Scientist: The target is a polymerase nucleotidyl transferase domain-containing protein: MATARRICLETVTDPRYEIFLFGSRARGHCDHGSDVDIGIAGPEPLPGGISHLLWLLTESDVPWRCQVVDFALVTDEAFRQHAHEGREIWRAAH

The starting nanobody, numbered sequentially like the target, is: EVQLVESGGGVVQPGGSLRLSCVASRITFPPELMAWYRQTPGNQRDWLATILLFGSTFYADSVKGRFTVSRDNAKNTVYLQMNSLRPEDTALYYCRDLLLNYWGQGTLVTVSS

This is the structural model for those sequences.
């Protein structure tokens, strides 16, 4: 987990972007090989997209499969609100 | 342009089960975020469930425990398994690509005794 957090913080350096863990691992349901669901939320879609970050996570020694969601692209408010409940913030936007 | 086609709707007795399918075509890779919605006449479409590319799932409280979303990326297909169906589950069911904002045409589910 710490390695995934570090890679995200080092790769997405713009302080306007919030970075967080969501899904089952954030809610405390991490008792199997659950994916690591990582959220990014900023004022616009991440410049250059998420492909480079995802590649860095995949090539790392993180033992879990990581999924990255850019919430600037997510148009559904009900899903956004559900995903944000109980999330673990790795970096707050400012 | 992504095309989404739902199927598997029909008429079922209360307490019954149905499995809906949503096939995505005209794509270069599996859709990353897929969701199911339903709509009754005169109401907005209600979000039911979302599934991410690698299988993480999220459910509205109203269907948690009764509905299960899954996917088969080799077939570009997302499923909604609906168990313990009730008359209030009668609706038009849609799949949606959440990132590209494409909708299917819907498949009708009718639950009646």

Colleague: None of these binders has been made or tested, so every structure and binding effect is a prediction.

Scientist: The first mutant has T50->I, Y59->D and L98->R. Binder T50 and L98 rest against target F79, while Y59 grazes target H82. Is it predicted to bind more tightly than the starting design?

Colleague: No, it is predicted to bind far less tightly, with no reliable placement on the target. Charged arginine may suit F79's nonpolar ring poorly, but the swaps can't be separated. The start remains the working design.

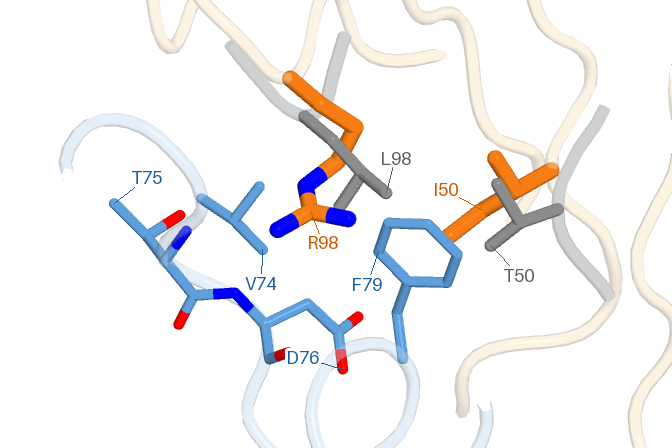
Binder swaps L98->R and T50->I are shown near target V74, T75, D76 and F79, with old side chains gray, new ones orange and target residues blue. In every panel, a dashed line is a polar contact in that particular model; only those that persist from model to model count as bonds in the text.

Scientist: Is the nanobody expected to bind better with S56->R, Y59->W and R96->I? S56 hydrogen-bonds to target D37, Y59 skims target H82, and R96 hydrogen-bonds to target T75 and forms a salt bridge with target D76.

Colleague: No, much worse in the prediction, and the complex is uncertain. Isoleucine cannot replace R96's polar bonds, and arginine may be too long for position 56.

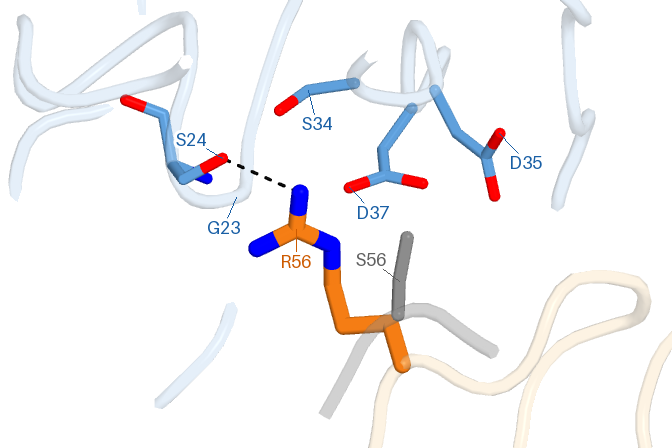
Binder S56->R is shown beside target G23, D35 and D37.

Scientist: Are T50->W and L99->Y worth making? T50 contacts target F79, and L99 contacts target L73.

Colleague: Probably not; binding is predicted to fall sharply. W50 reaches target A78, F79 and H82, while Y99 meets target V69, L73 and V74 and hydrogen-bonds to the backbone of target D70. Elsewhere, contacts are both gained and lost, with binder Y37 and W47 giving up some packing. The larger rings may shift the whole fit, so extra contacts need not help.

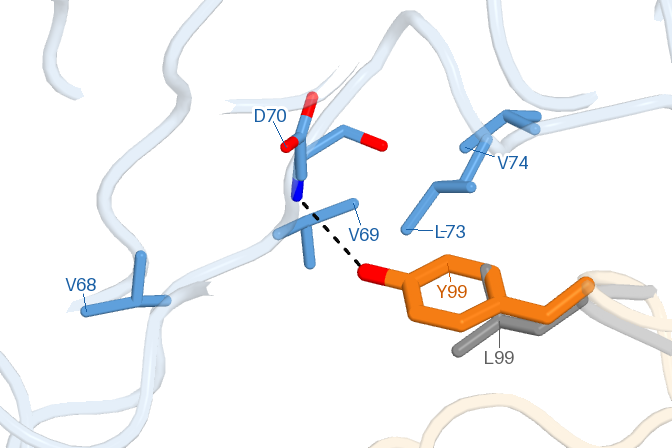
Binder L99->Y is shown with target V69, D70, L73 and V74.

Scientist: Take L33->F, F54->Y and F58->V. L33 touches target V69, F54 lies against target R65 and Q67, and F58 sits among target F22, G23, F79 and H82. Is this better, worse or the same as the working design?

Colleague: Far worse, as modelled, with no dependable binding arrangement. Valine may leave F58's largely aromatic site underfilled, though either other swap could contribute.

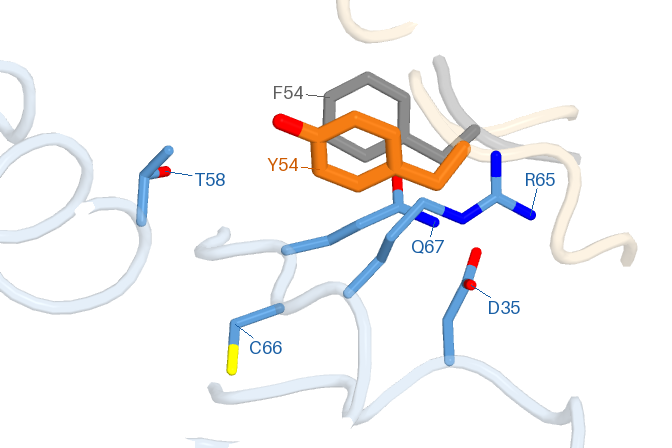
Binder F54->Y is shown near target D35, R65 and Q67.

Scientist: Next are F54->N and S56->D, replacing the ring against target R65 and Q67 and the hydroxyl bonded to target D37. True or false: they are computed to favor binding.

Colleague: False; they are predicted to disfavor it. N54 hydrogen-bonds to target D35 and D37 and has a backbone hydrogen bond with target Q67. But D56 puts a negative charge beside those same aspartates, and repulsion plausibly outweighs the gains.

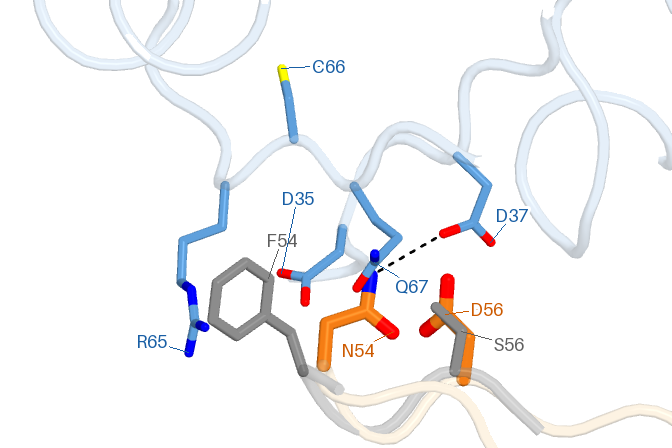
Binder F54->N and S56->D are shown with target D35, D37, R65 and Q67.

Scientist: F54 leans on target R65 and Q67, and L99 on target L73. Is a mutant with F54->W and L99->S expected to bind more tightly than the working design?

Colleague: No, less tightly, by prediction. W54 keeps the same partners, whereas S99 hardly reaches target L73. Lost nonpolar contact there is a likely cause.

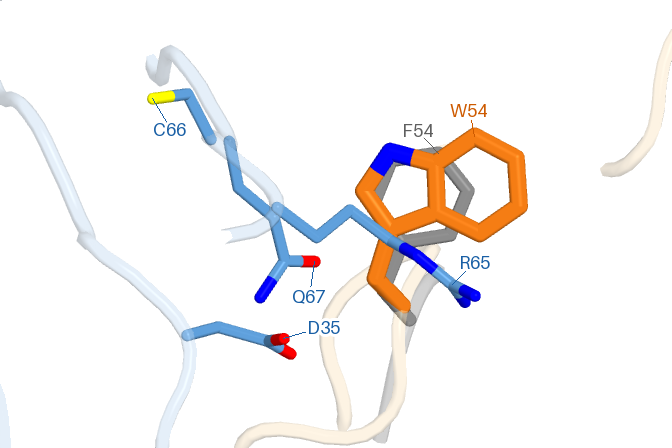
Binder F54->W is shown beside target D35, R65 and Q67.

Scientist: Is predicted binding better with F54->D and Y59->Q? The old residues lie against target R65 and Q67 and brush target H82, respectively.

Colleague: No, it is computed to be much worse, and the contacts can't be trusted. An aspartate at 54 might be repelled by nearby target D35.

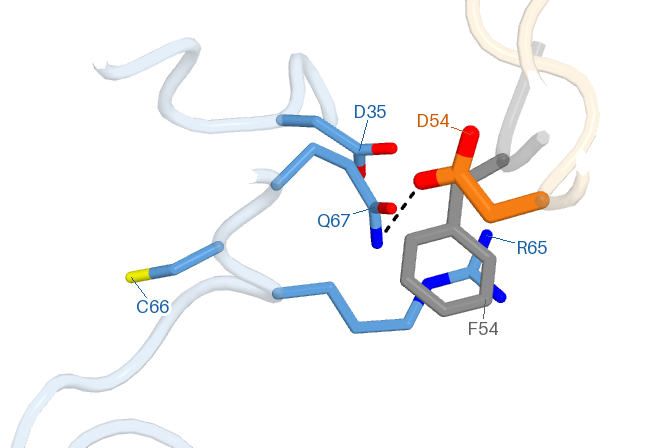
Binder F54->D is shown near target D35, R65 and Q67.

Scientist: What about T50->Y, F54->L and R96->N? T50 meets target F79, F54 meets target R65 and Q67, and R96 bonds to target T75 and D76. Worth it?

Colleague: Probably not; a large loss of binding is predicted, without a convincing complex. Tyrosine may crowd position 50, and asparagine lacks arginine's reach and charge. Leucine's own effect can't be read from this combination.

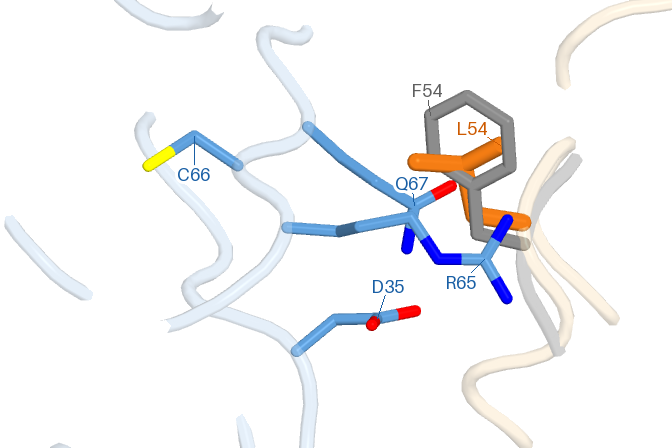
Binder F54->L is shown with target D35, R65 and Q67.

Scientist: Another mutant carries L52->M, R96->Y and L98->K. L52 contacts target F22 and Q67, R96 holds target T75 and D76, and L98 touches target F79. Better, worse or the same?

Colleague: Much worse in predicted binding, with no settled position on the target. Removing R96's salt bridge and putting a charge beside target F79 could both be costly.

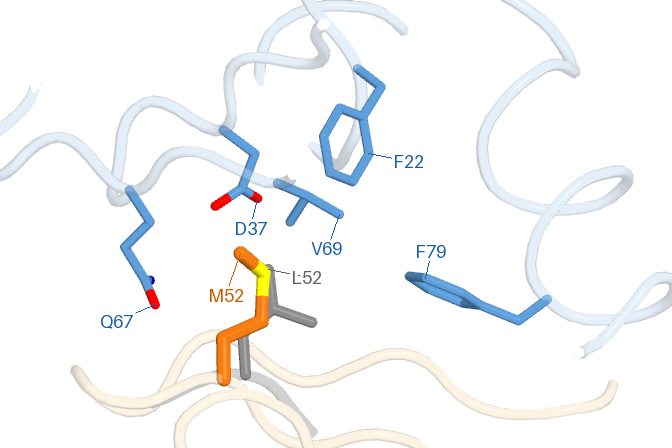
Binder L52->M is shown among target F22, D37, Q67 and F79.

Scientist: S56 bonds to target D37, Y59 just reaches target H82, and L98 rests on target F79. True or false: S56->P, Y59->N and L98->V together are predicted to favor binding.

Colleague: False; they are expected to disfavor it strongly. No clear arrangement emerges, but proline has no hydroxyl for target D37 and may distort the binder's CDR2 loop.

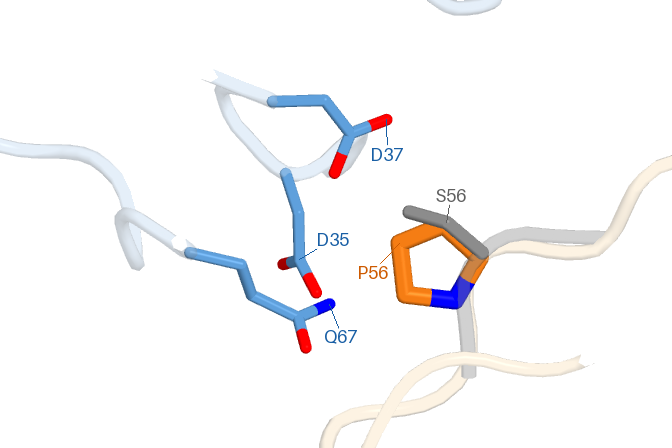
Binder S56->P is shown beside target D35, D37 and Q67.

Scientist: Do L33->V and F58->L give tighter predicted binding than the working design? L33 contacts target V69, and F58 contacts target F22, G23, F79 and H82.

Colleague: No, modelled binding is weaker. V33 only grazes target V69. L58 touches target F79, H82 and A83 but loses F22 and G23, suggesting that leucine cannot span the site as the ring does.

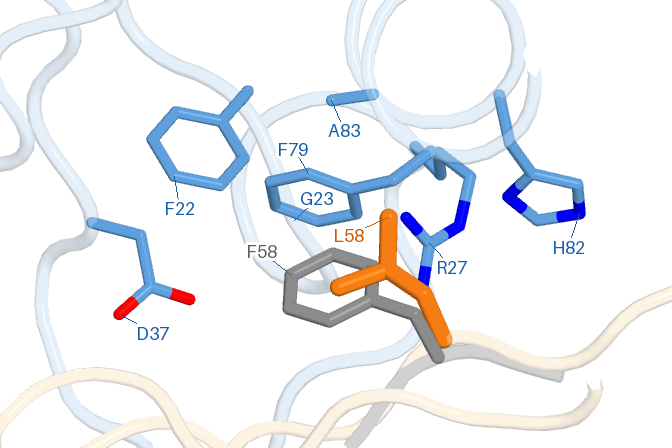
Binder F58->L is shown among target F22, G23, F79, H82 and A83.

Scientist: Is the nanobody expected to bind better with L52->F, F54->L and Y59->D? L52 sits against target F22 and Q67, F54 against target R65 and Q67, and Y59 lightly against target H82.

Colleague: No, far worse, according to the prediction. There are no reliable contacts to explain it, though crowding at 52 or the new charge at 59 could matter.

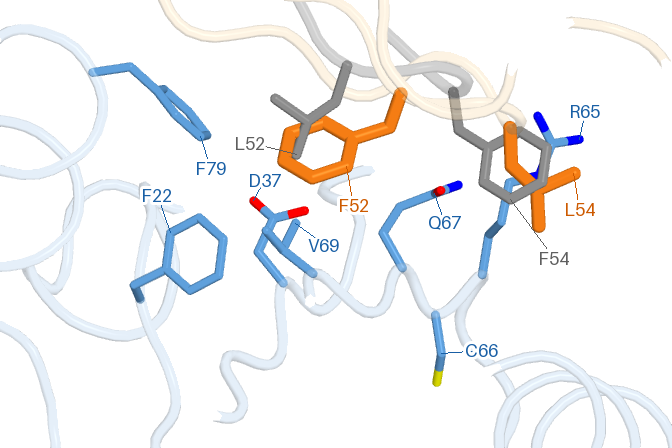
Binder L52->F and F54->L are shown with target F22, D37, R65 and Q67.

Scientist: Are T28->P, F54->L and S56->T worth making? T28 has no lasting target contact, F54 touches target R65 and Q67, and S56 hydrogen-bonds to target D37.

Colleague: Probably, yes. A gain in binding is predicted, and all three enter the working design. L54 keeps both partners, adding contact with target D35 and a backbone hydrogen bond with Q67. T56 keeps the bond to target D37 and also presses against it, while P28 still makes no steady contact. Elsewhere, binder T57 gains a backbone hydrogen bond with target R27, and binder L33 and W47 reach target F79 and D76, respectively. The smaller leucine and threonine's extra methyl may seat CDR2 more snugly, but no swap is isolated. The earlier losses involving L54 may therefore reflect its companion swaps.

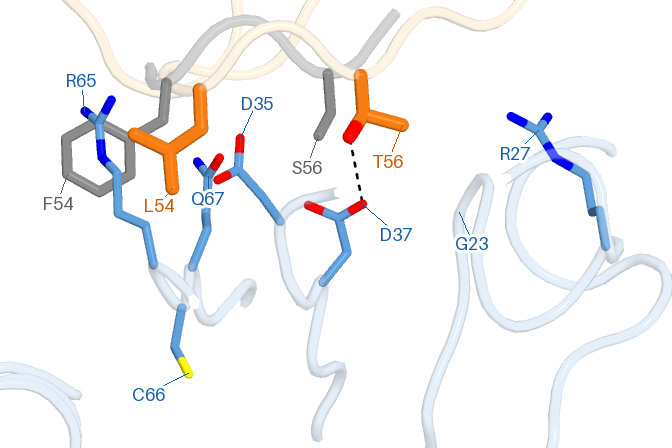
Binder F54->L and S56->T are shown with target R27, D35, D37, R65 and Q67.

Scientist: Now take E32->D and L33->V. E32 brushes target Q67, and L33 contacts target V69 and F79. Is this better, worse or the same as the working design?

Colleague: Better in predicted binding, so both swaps carry forward. D32 has a backbone hydrogen bond with target Q67, while V33 only skims its old partners. Binder L98 gains target V74, and F58 loses target H82. Since V33 also appears in a mutant predicted to be weaker, the gain may come from D32 or from how the pair settles CDR1.

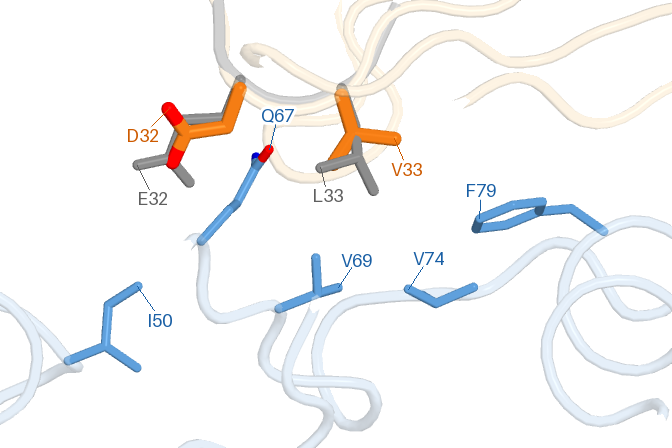
Binder E32->D and L33->V are shown near target Q67, V69, V74 and F79.

Scientist: F58 now nestles among target F22, G23, R27, F79 and A83. R96 hydrogen-bonds to target T75, and L98 touches target V74 and F79. True or false: F58->Y, R96->Y and L98->P are expected to favor binding.

Colleague: False; a steep drop is predicted, leaving the complex poorly defined. Replacing R96 may cost its hydrogen bond, and proline could bend the CDR3 loop out of position.

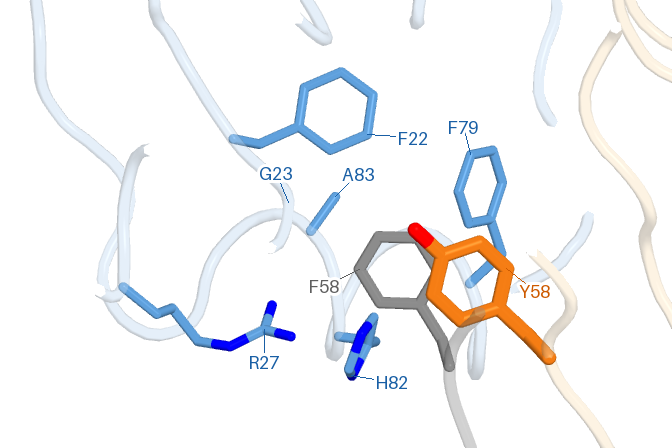
Binder F58->Y is shown among target F22, G23, R27, F79 and A83.

Scientist: Is a mutant with V33->I, F58->Y and L98->F computed to bind more tightly? V33 grazes target V69 and F79, F58 contacts target F22, G23, R27, F79 and A83, and L98 meets target V74 and F79.

Colleague: No, far less tightly in the prediction, with no trustworthy placement. All three swaps add bulk around target F79, so crowding is plausible. Both Y58 mutants fare badly, but neither isolates the added hydroxyl.

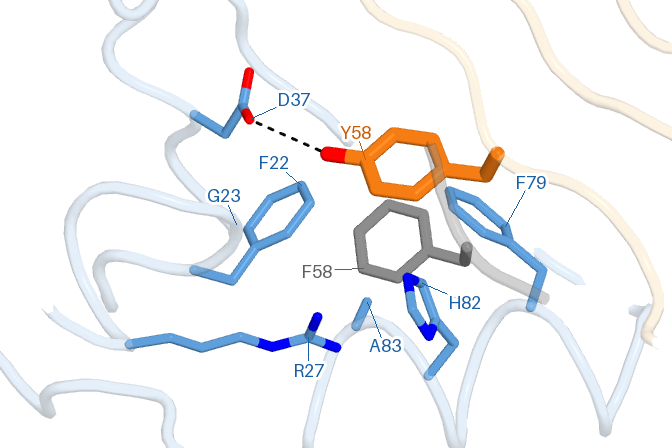
Binder F58->Y is shown with target F22, R27, D37, F79 and H82.

Scientist: Is modelled binding better with T56->A and L99->I? T56 touches target G23 and D37, hydrogen-bonding to the latter, and L99 rests against target L73.

Colleague: No, it is predicted to be much worse. I99 keeps target L73 and adds V74, but A56 loses the hydrogen bond and scarcely reaches target D37. Binder L53 also loses its backbone bond with target Q67. The missing hydroxyl may loosen CDR2, though isoleucine could share the blame.

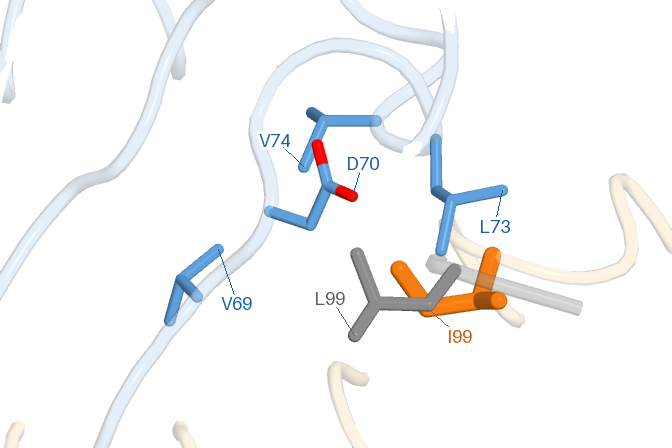
Binder L99->I is shown beside target V69, D70, L73 and V74.

Scientist: Which design comes out best overall?

Colleague: The best predicted binder carries T28->P, E32->D, L33->V, F54->L and S56->T, and its interface is modelled with confidence: EVQLVESGGGVVQPGGSLRLSCVASRIPFPPDVMAWYRQTPGNQRDWLATILLLGTTFYADSVKGRFTVSRDNAKNTVYLQMNSLRPEDTALYYCRDLLLNYWGQGTLVTVSS

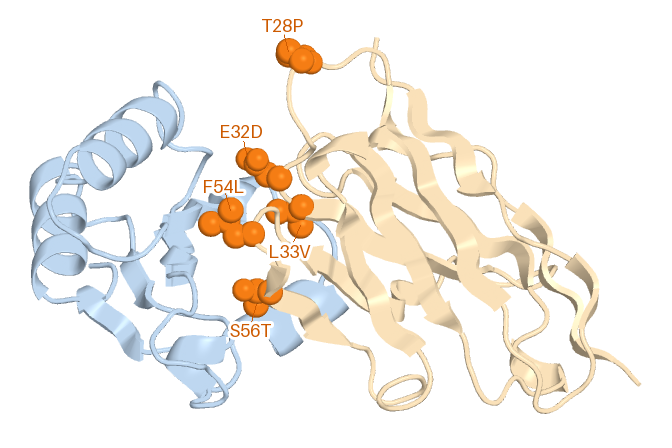
The whole final complex is shown with the target pale blue, the binder pale orange and side chains that differ from the start as orange spheres.

Scientist: So what does this target want from a binder?

Colleague: The predictions favor close, largely nonpolar packing around target F79 from binder W47, T50, F58 and L98, with L52 against target F22 and L99 against target L73. Phenylalanine seems to suit position 58, and a small side chain position 50.

For the polar surface, they favor threonine at binder 56 bonding to target D37, leucine at 54 beside target D35, R65 and Q67, and Y37 and R96 bonding to target D76 and T75. Backbone hydrogen bonds link binder 32, 53 and 54 to target Q67, and 57 to target R27, so loop shape probably matters too.

Because the swaps come in groups, the cautions are inferences. The predictions argue against negative charge at binder 54 or 56, positive charge at 98, large rings at 50, smaller side chains at 58 or 99, and losing either R96 or the hydroxyl at 56.